# Substitutions in a minibinder against a Roseobacteraceae DUF3768 protein

A tyrosine ends the chain of the target, a DUF3768 domain-containing protein from Roseobacteraceae, offering a binder both a ring to lean on and backbone atoms for hydrogen bonding. An 83-residue helical minibinder was modelled against the site that includes this residue. All structures were predictions, and the effects on binding were computed from them rather than measured.

Target sequence: MLHLQGIGRLARRLGHLEQDDRQMGPPGDLRQLPLRSLRGDTTLAWEIDKPFRTKRIRRLNDAFRHGEVMHGTVVITEGIQSLGDDCIAAILAKIAEFDDFSEANDPHGEHDFGAFSHAGAKIFWKIDYFDRDLKYHSPDAANPDVTQRVLSVMLASEY

Starting binder: MLLKEILEIAEELGKDESLNEYLRFVVLTGAKALYRHAEKNGKVSKEFARYIYEYLEHYGGEFEKVRDLIEKARELIEELEKE

Here is the predicted structure of the unmutated complex.
Amino acid sequence: MLHLQGIGRLARRLGHLEQDDRQMGPPGDLRQLPLRSLRGDTTLAWEIDKPFRTKRIRRLNDAFRHGEVMHGTVVITEGIQSLGDDCIAAILAKIAEFDDFSEANDPHGEHDFGAFSHAGAKIFWKIDYFDRDLKYHSPDAANPDVTQRVLSVMLASEY
Amino acid sequence: MLLKEILEIAEELGKDESLNEYLRFVVLTGAKALYRHAEKNGKVSKEFARYIYEYLEHYGGEFEKVRDLIEKARELIEELEKE
Repeated sequence: MLHLQGIGRLARRLGHLEQDDRQMGPPGDLRQLPLRSLRGDTTLAWEIDKPFRTKRIRRLNDAFRHGEVMHGTVVITEGIQSLGDDCIAAILAKIAEFDDFSEANDPHGEHDFGAFSHAGAKIFWKIDYFDRDLKYHSPDAANPDVTQRVLSVMLASEY
Repeated sequence: MLLKEILEIAEELGKDESLNEYLRFVVLTGAKALYRHAEKNGKVSKEFARYIYEYLEHYGGEFEKVRDLIEKARELIEELEKE
């Protein structure tokens, strides 16, 4: 919950939201492809499209944390908040500049998680993909029209 | 209770140095989200339990060591749907 702690107020409201149909998982991703779904080809379409989809998600995440687009929300935990405005700004700048991705911290290649030290404390950050109502996972993280990105920032001691 | 089992499994995975840093973060934050939601509201809503299940499945579903945790989250949803 550490990145979700920063969305704790939103998560409490989401806990009261009406249930939506959750049978739309992977099919939502197919809707971004302008392909008619051919029954025998659905799996093949995913295998061919996966590198492009991953690259698009990564570019959207990079743009968001670099501050190039405003299609998201930044949430910080109490621990981060208590460090004061100057420290918070420095941490956000380090997140924007973060490029130390590896198989260990970026196994999916989406640039959605990182960790670094700041003033002796270990900081974690994570971008999560919600639907526009902040109720469920986005139906398609590669499509910003249906996705609300949330960047959460926390101390390692808080999680 | 399933909620406690979920948290206990996640805490053991979070200490498992053979798991990458990404997975340890995902399992701990997901399980603690369920626990804190239940603590704040007295119960876990079906919608939030499904969100956490999808979170764990999306980020950790291809990793064998996370499979037991994901299965417990699925069982929690099934229990909540009986209500």

The binder faced the target mainly with helices 2 and 3. Helix 2 ran from the target's loop around Ala104, across its strands, to the terminal Tyr159, while helix 3 lay against target Phe130, Tyr136 and His137. Each variant was made from the running best, initially the starting design.

## F25S

The predicted affinity conferred by F25S fell far below that of the running best. Binder Phe25, on helix 2, had nestled among target His3, Phe113, Phe124, Lys126, Met154 and Tyr159. With serine, no reliable complex emerged, probably because a small polar side chain could not cover this largely hydrophobic patch.

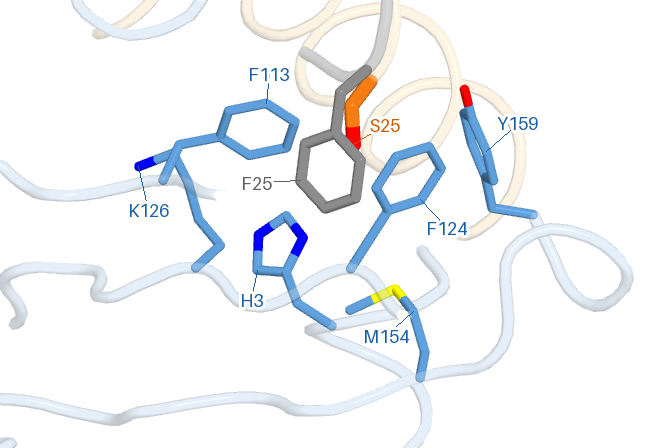
F25S laid onto the earlier pose, with the old side chain gray, the new one orange, and target residues including Phe113, Phe124 and Tyr159 blue. Throughout, dashed lines are the polar contacts of just the one model drawn; the text follows the consensus of the predictions, so the two can differ.

## E21P and L28I

For the E21P and L28I variant, binding was expected to be far weaker than the running best's. On helix 2, Glu21 had formed a backbone hydrogen bond with target Ala104 and a salt bridge with target Lys122, while Leu28 rested on target Tyr159. Proline lacks both a charge and an amide hydrogen, and β-branched isoleucine suits helices less well than leucine. The variant's placement was uncertain, and either substitution could have been responsible.

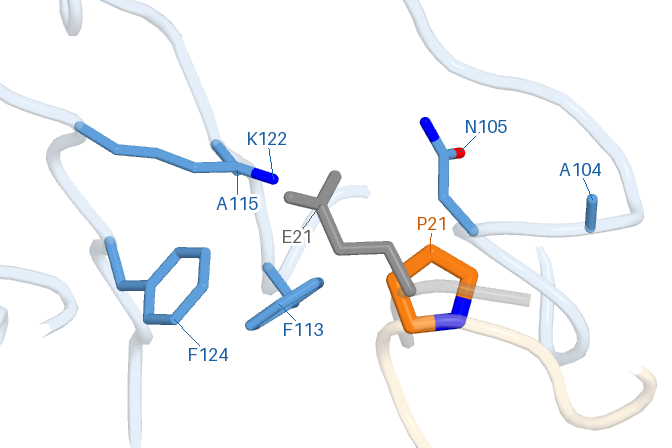
E21P beside target Ala104, Phe113 and Lys122.

## E21D

E21D likely made the design a looser binder than the running best. Aspartate kept the negative charge but was one methylene shorter, so the length of glutamate may have been needed to reach target Lys122 while lying against target Phe113. The model was too uncertain to show which contacts survived.

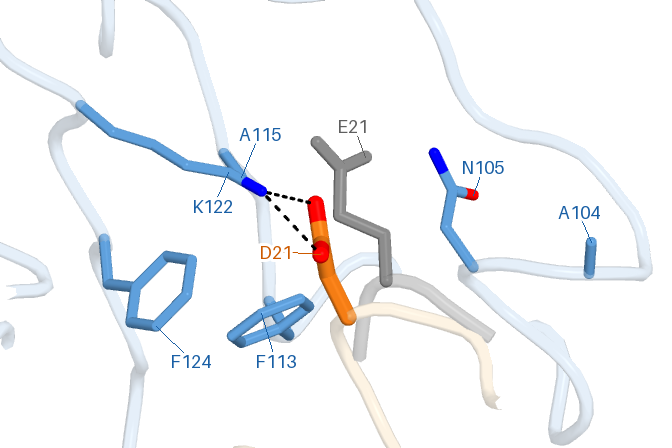
E21D near target Ala104, Phe113 and Lys122.

## F25L

The computed affinity with F25L trailed that of the running best by a wide margin. Although leucine is hydrophobic, the binder found no convincing position on the target. This suggested that the patch around target Phe113, Phe124 and Tyr159 required the size and flat face of an aromatic ring.

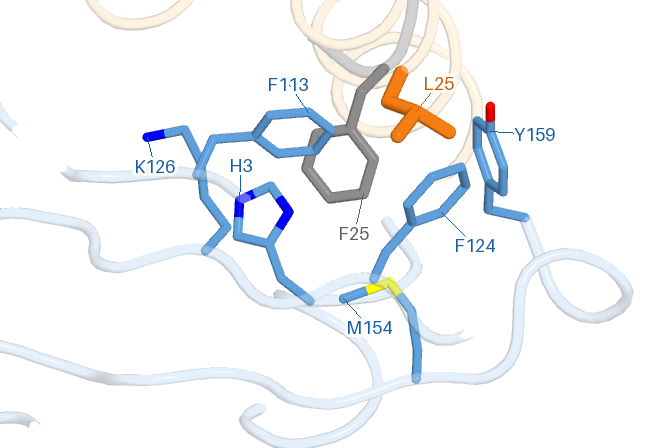
F25L overlaid on the earlier pose among target Phe113, Phe124, Met154 and Tyr159.

## E54Q

For the E54Q variant, predicted binding was stronger than the running best's. Glu54, on helix 3, had only grazed target His137. Glutamine settled against target Tyr136 and His137 and hydrogen-bonded to the latter's backbone, and binder Tyr59 also gained contact with that histidine. An amide can donate a hydrogen bond where a carboxylate cannot, which may explain the gain. E54Q was carried forward.

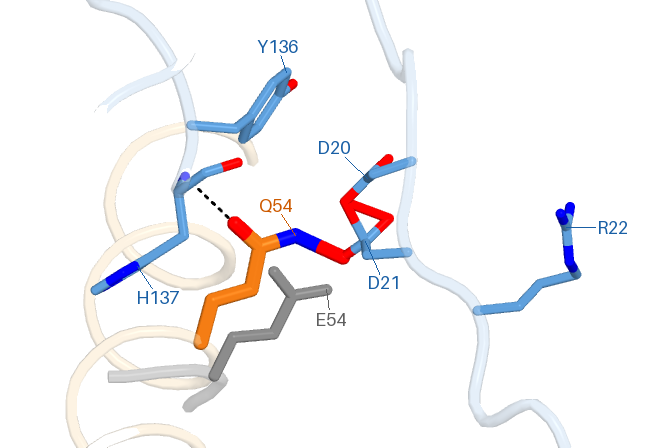
E54Q beside target Tyr136 and His137.

## L28K

L28K was predicted to loosen binding relative to the new running best. Lysine still touched target Tyr159, as leucine had, but the binder shifted and its Tyr59 lost contact with target His137. A flexible, charged side chain was perhaps a poorer partner for the terminal tyrosine than a compact, nonpolar one.

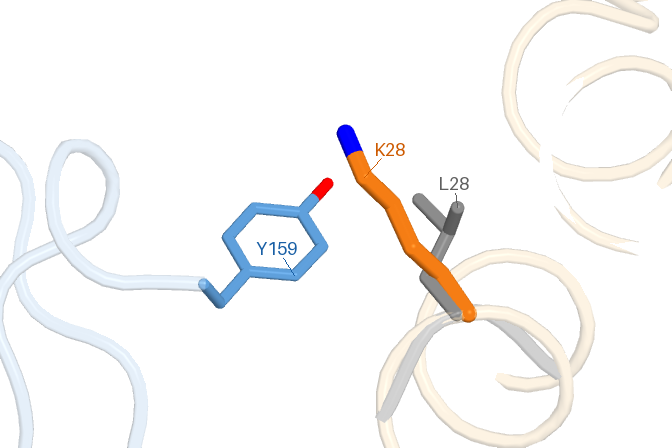
L28K against target Tyr159.

## F25D and Y51R

Together, F25D and Y51R conferred a predicted affinity far short of the running best's. Aspartate replaced the ring facing the hydrophobic patch, and arginine replaced a helix 3 tyrosine that had lain against target Phe130, Tyr136 and His137. No dependable pose resulted. Earlier variants made the loss of binder Phe25 a plausible cause, but the share due to arginine remained unknown.

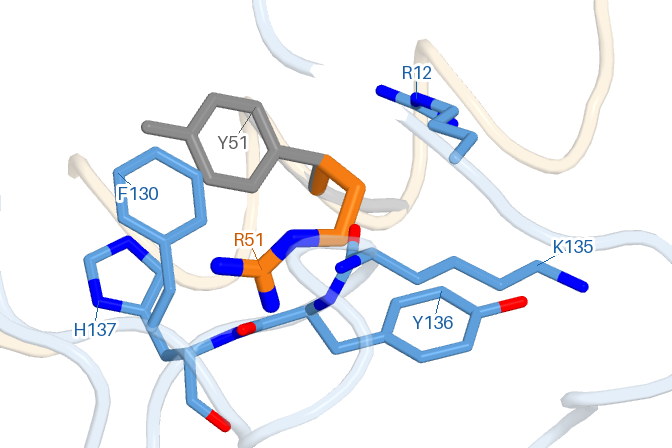
Y51R placed on the earlier pose near target Phe130, Tyr136 and His137.

## Y51L

For the Y51L variant, expected binding was on par with the running best's. Leucine retained contact with target Phe130 and Tyr136 but not His137, and a shift in pose parted binder Thr29 from target Tyr159. An aliphatic side chain apparently sufficed here, but the substitution was not kept.

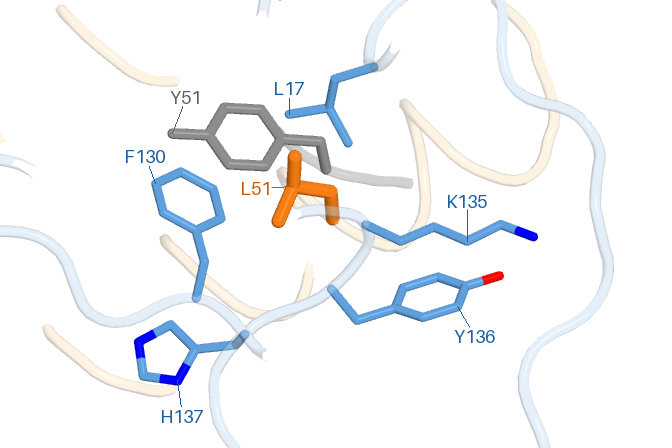
Y51L beside target Phe130, Tyr136 and His137.

## H58Y and E62D

H58Y with E62D made the design a far tighter binder than the running best, according to the prediction. His58, on helix 3, had merely brushed target Tyr129 and His137; tyrosine lay against both and hydrogen-bonded to target Glu110. In the following binder loop, Glu62 had scarcely met target His108, whereas aspartate formed a hydrogen bond with it.

The pose shifted, costing binder Tyr59 its hydrogen bond to target Lys126. The longer aromatic side chain and shorter acid may each have matched the distance to a polar partner, but their contributions could not be separated. Both joined E54Q in the running best.

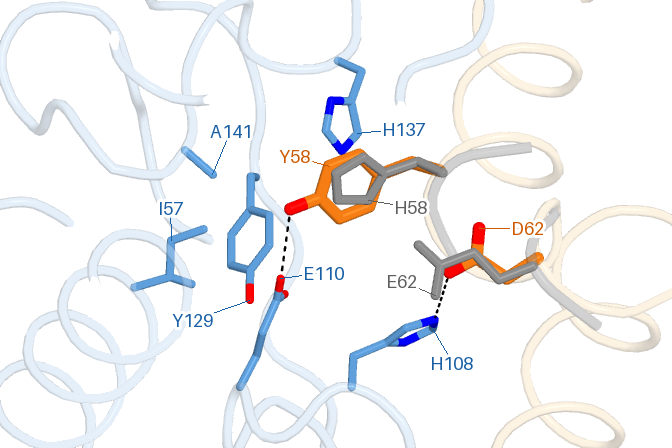
H58Y and E62D with target His108, Glu110, Tyr129 and His137.

## Y51L alongside Tyr58 and Asp62

The modelled affinity conferred by Y51L about equalled that of the updated running best. Leucine again kept target Phe130 and Tyr136 and gave up His137, reinforcing the inference that this position did not need to reach the histidine. The binder retained Tyr51.

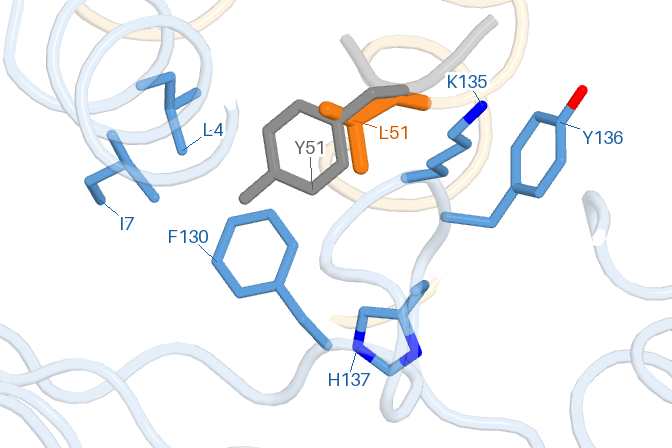
Y51L with target Leu4, Phe130, Tyr136 and His137.

## F25Y

For the F25Y variant, binding was predicted to be comparable to the running best's. Tyrosine met the same target residues as phenylalanine, although the binder moved and its Tyr51 lost touch with target His137. Unlike serine and leucine, tyrosine preserved the aromatic ring, which seemed to be what the patch required. The hydroxyl brought no evident benefit, and Phe25 stayed.

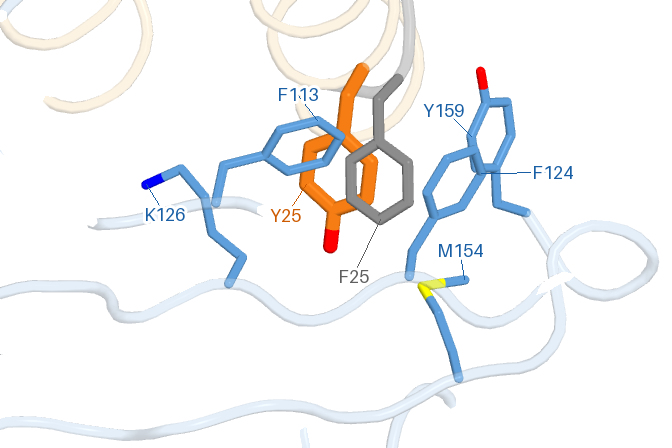
F25Y among target Phe113, Phe124, Lys126, Met154 and Tyr159.

## Y55L and D68E

Y55L with D68E likely produced a much looser binder than the running best. Tyr55, on helix 3, had leaned on target Leu4, whereas Asp68, on helix 4, had no consistent target contact. The variant could not be placed reliably. Loss of the interfacial ring was the more obvious suspect, but neither substitution was tested alone.

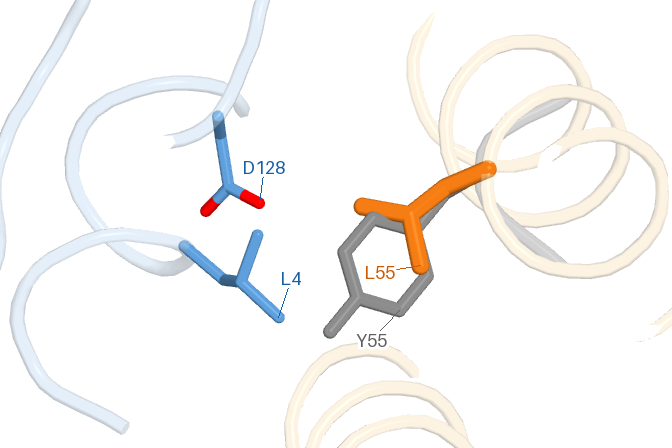
Y55L superimposed on the earlier pose near target Leu4 and Asp128.

## Y22E

The predicted affinity with Y22E trailed that of the running best. Tyr22, on helix 2, had fitted against target Asn105, Pro107, His108, Phe113 and Lys126, with hydrogen bonds to target Asp112 and, backbone to backbone, Ala104. Glutamate kept only the packing against Phe113 and sat near the target's acidic Asp106 and Asp112.

The binder shifted, gaining some contacts and losing others: its Asn20, for example, moved from target Ala104 to Pro107. Lost packing and charge repulsion probably outweighed any compensation.

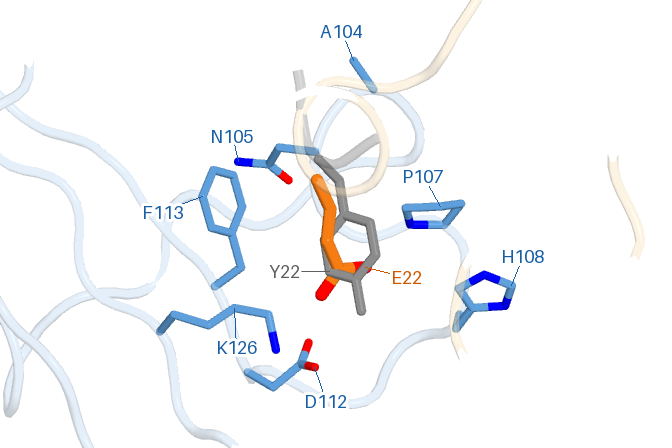
Y22E beside target Pro107, His108, Asp112 and Phe113.

## N20L and F25Y

For the N20L and F25Y variant, expected binding was much weaker than the running best's. Asn20, in the loop before helix 2, had touched target Ala104, and the variant yielded no trustworthy complex. Because F25Y alone had been tolerated, the result pointed to N20L or to the combination. Asparagine often stabilizes the start of a helix, but the contacts did not establish that role here.

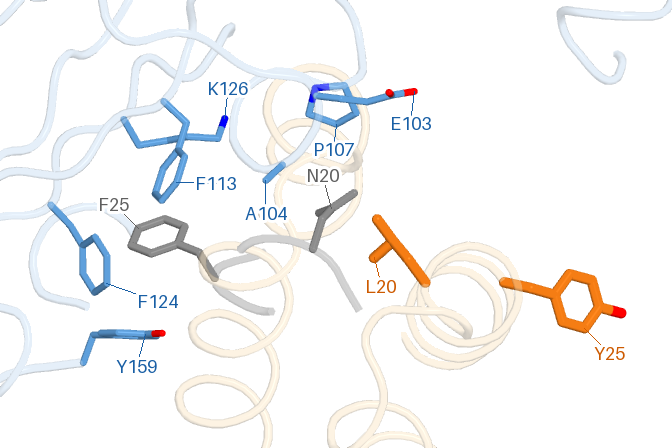
N20L and F25Y laid onto the earlier pose with target Ala104, Pro107, Phe113 and Phe124.

## E47P

E47P likely left the binder neither tighter nor looser than the running best. Proline, early in helix 3, rested against target Lys135 and Tyr136 as glutamate had, despite a shift in pose. The charge therefore appeared dispensable, and proline is often tolerated in a helix's first turn. The substitution was not adopted.

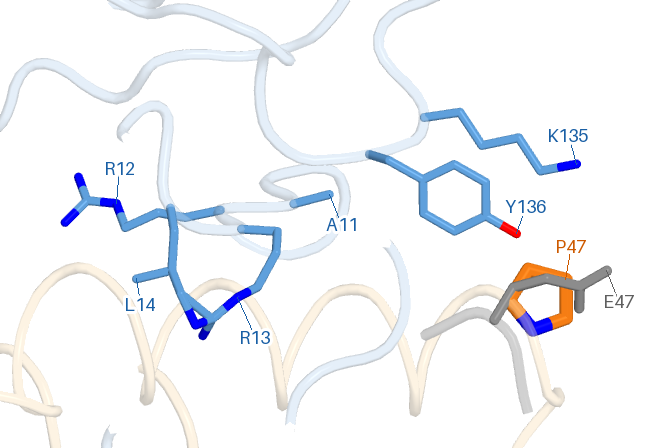
E47P beside target Lys135 and Tyr136.

## E47L and Y55F

The computed affinity conferred by E47L and Y55F lay far below that of the running best. Leucine replaced the glutamate next to target Lys135 and Tyr136, and phenylalanine removed the hydroxyl from the ring touching target Leu4. No credible pose emerged, and the old contacts did not explain so large a loss. Both variants altering binder Tyr55 had fared badly, though each carried a second substitution.

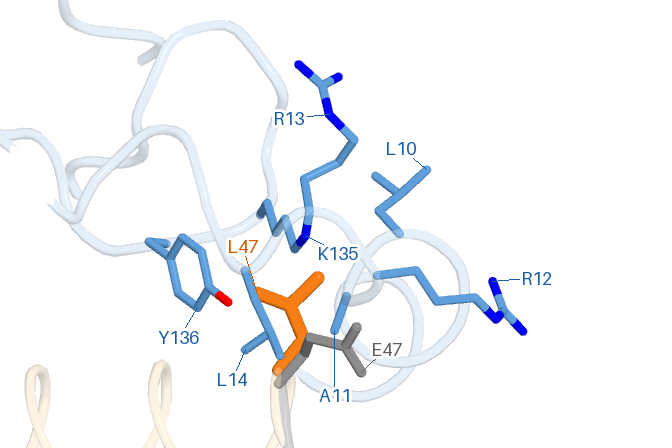
E47L overlaid on the earlier pose near target Lys135 and Tyr136.

## Y22W and Y58F

For the Y22W and Y58F variant, predicted binding was far weaker than the running best's. Binder Tyr22 had hydrogen-bonded to target Asp112, and binder Tyr58 to target Glu110. Both hydroxyls were now gone, and tryptophan may also have crowded the target loop around Pro107. With the binder's position unresolved, neither substitution could be singled out.

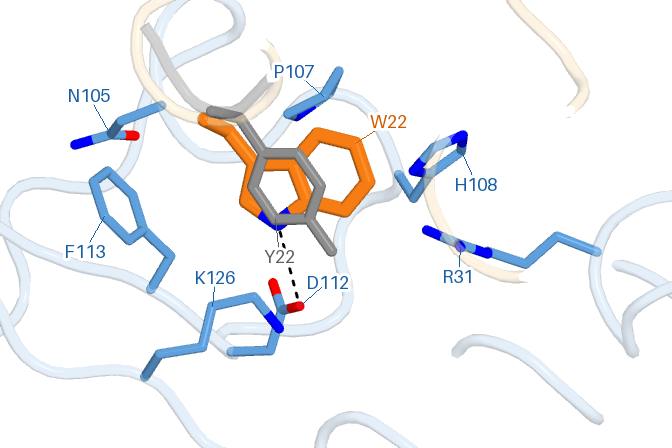
Y22W among target Pro107, His108, Asp112 and Phe113.

## The design with E54Q, H58Y and E62D

The overall best design carried E54Q, H58Y and E62D. Its interface was modelled with confidence, and it was predicted to bind far more strongly than the starting design.

Final binder: MLLKEILEIAEELGKDESLNEYLRFVVLTGAKALYRHAEKNGKVSKEFARYIYQYLEYYGGDFEKVRDLIEKARELIEELEKE

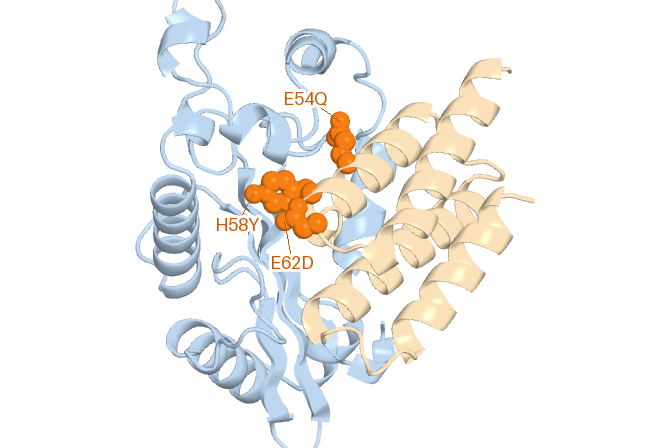
The final complex, with the target pale blue, the binder pale orange, and the E54Q, H58Y and E62D side chains as orange spheres.

## What the target asked of a binder

On helix 2, the predictions favored aromatic anchors: phenylalanine or tyrosine at position 25 for the patch around target Phe113 and Phe124, and tyrosine at 22 for the loop bearing target Asp112. Beside them, the preferred binder residues were Glu21, reaching target Lys122, and Leu28, against target Tyr159.

Along helix 3 and the next loop, they favored side chains that turned glancing contacts into hydrogen bonds: Gln54 to the backbone of target His137 and, tested as a pair, Tyr58 to target Glu110 and Asp62 to target His108. Binder positions 47 and 51 were more permissive, accepting proline and leucine respectively.

The predictions argued against losing the ring at binder position 25, placing an acid at 22, shortening Glu21 or putting lysine at 28. They also favored leaving binder Asn20 and Tyr55 alone, although that evidence came only from paired substitutions.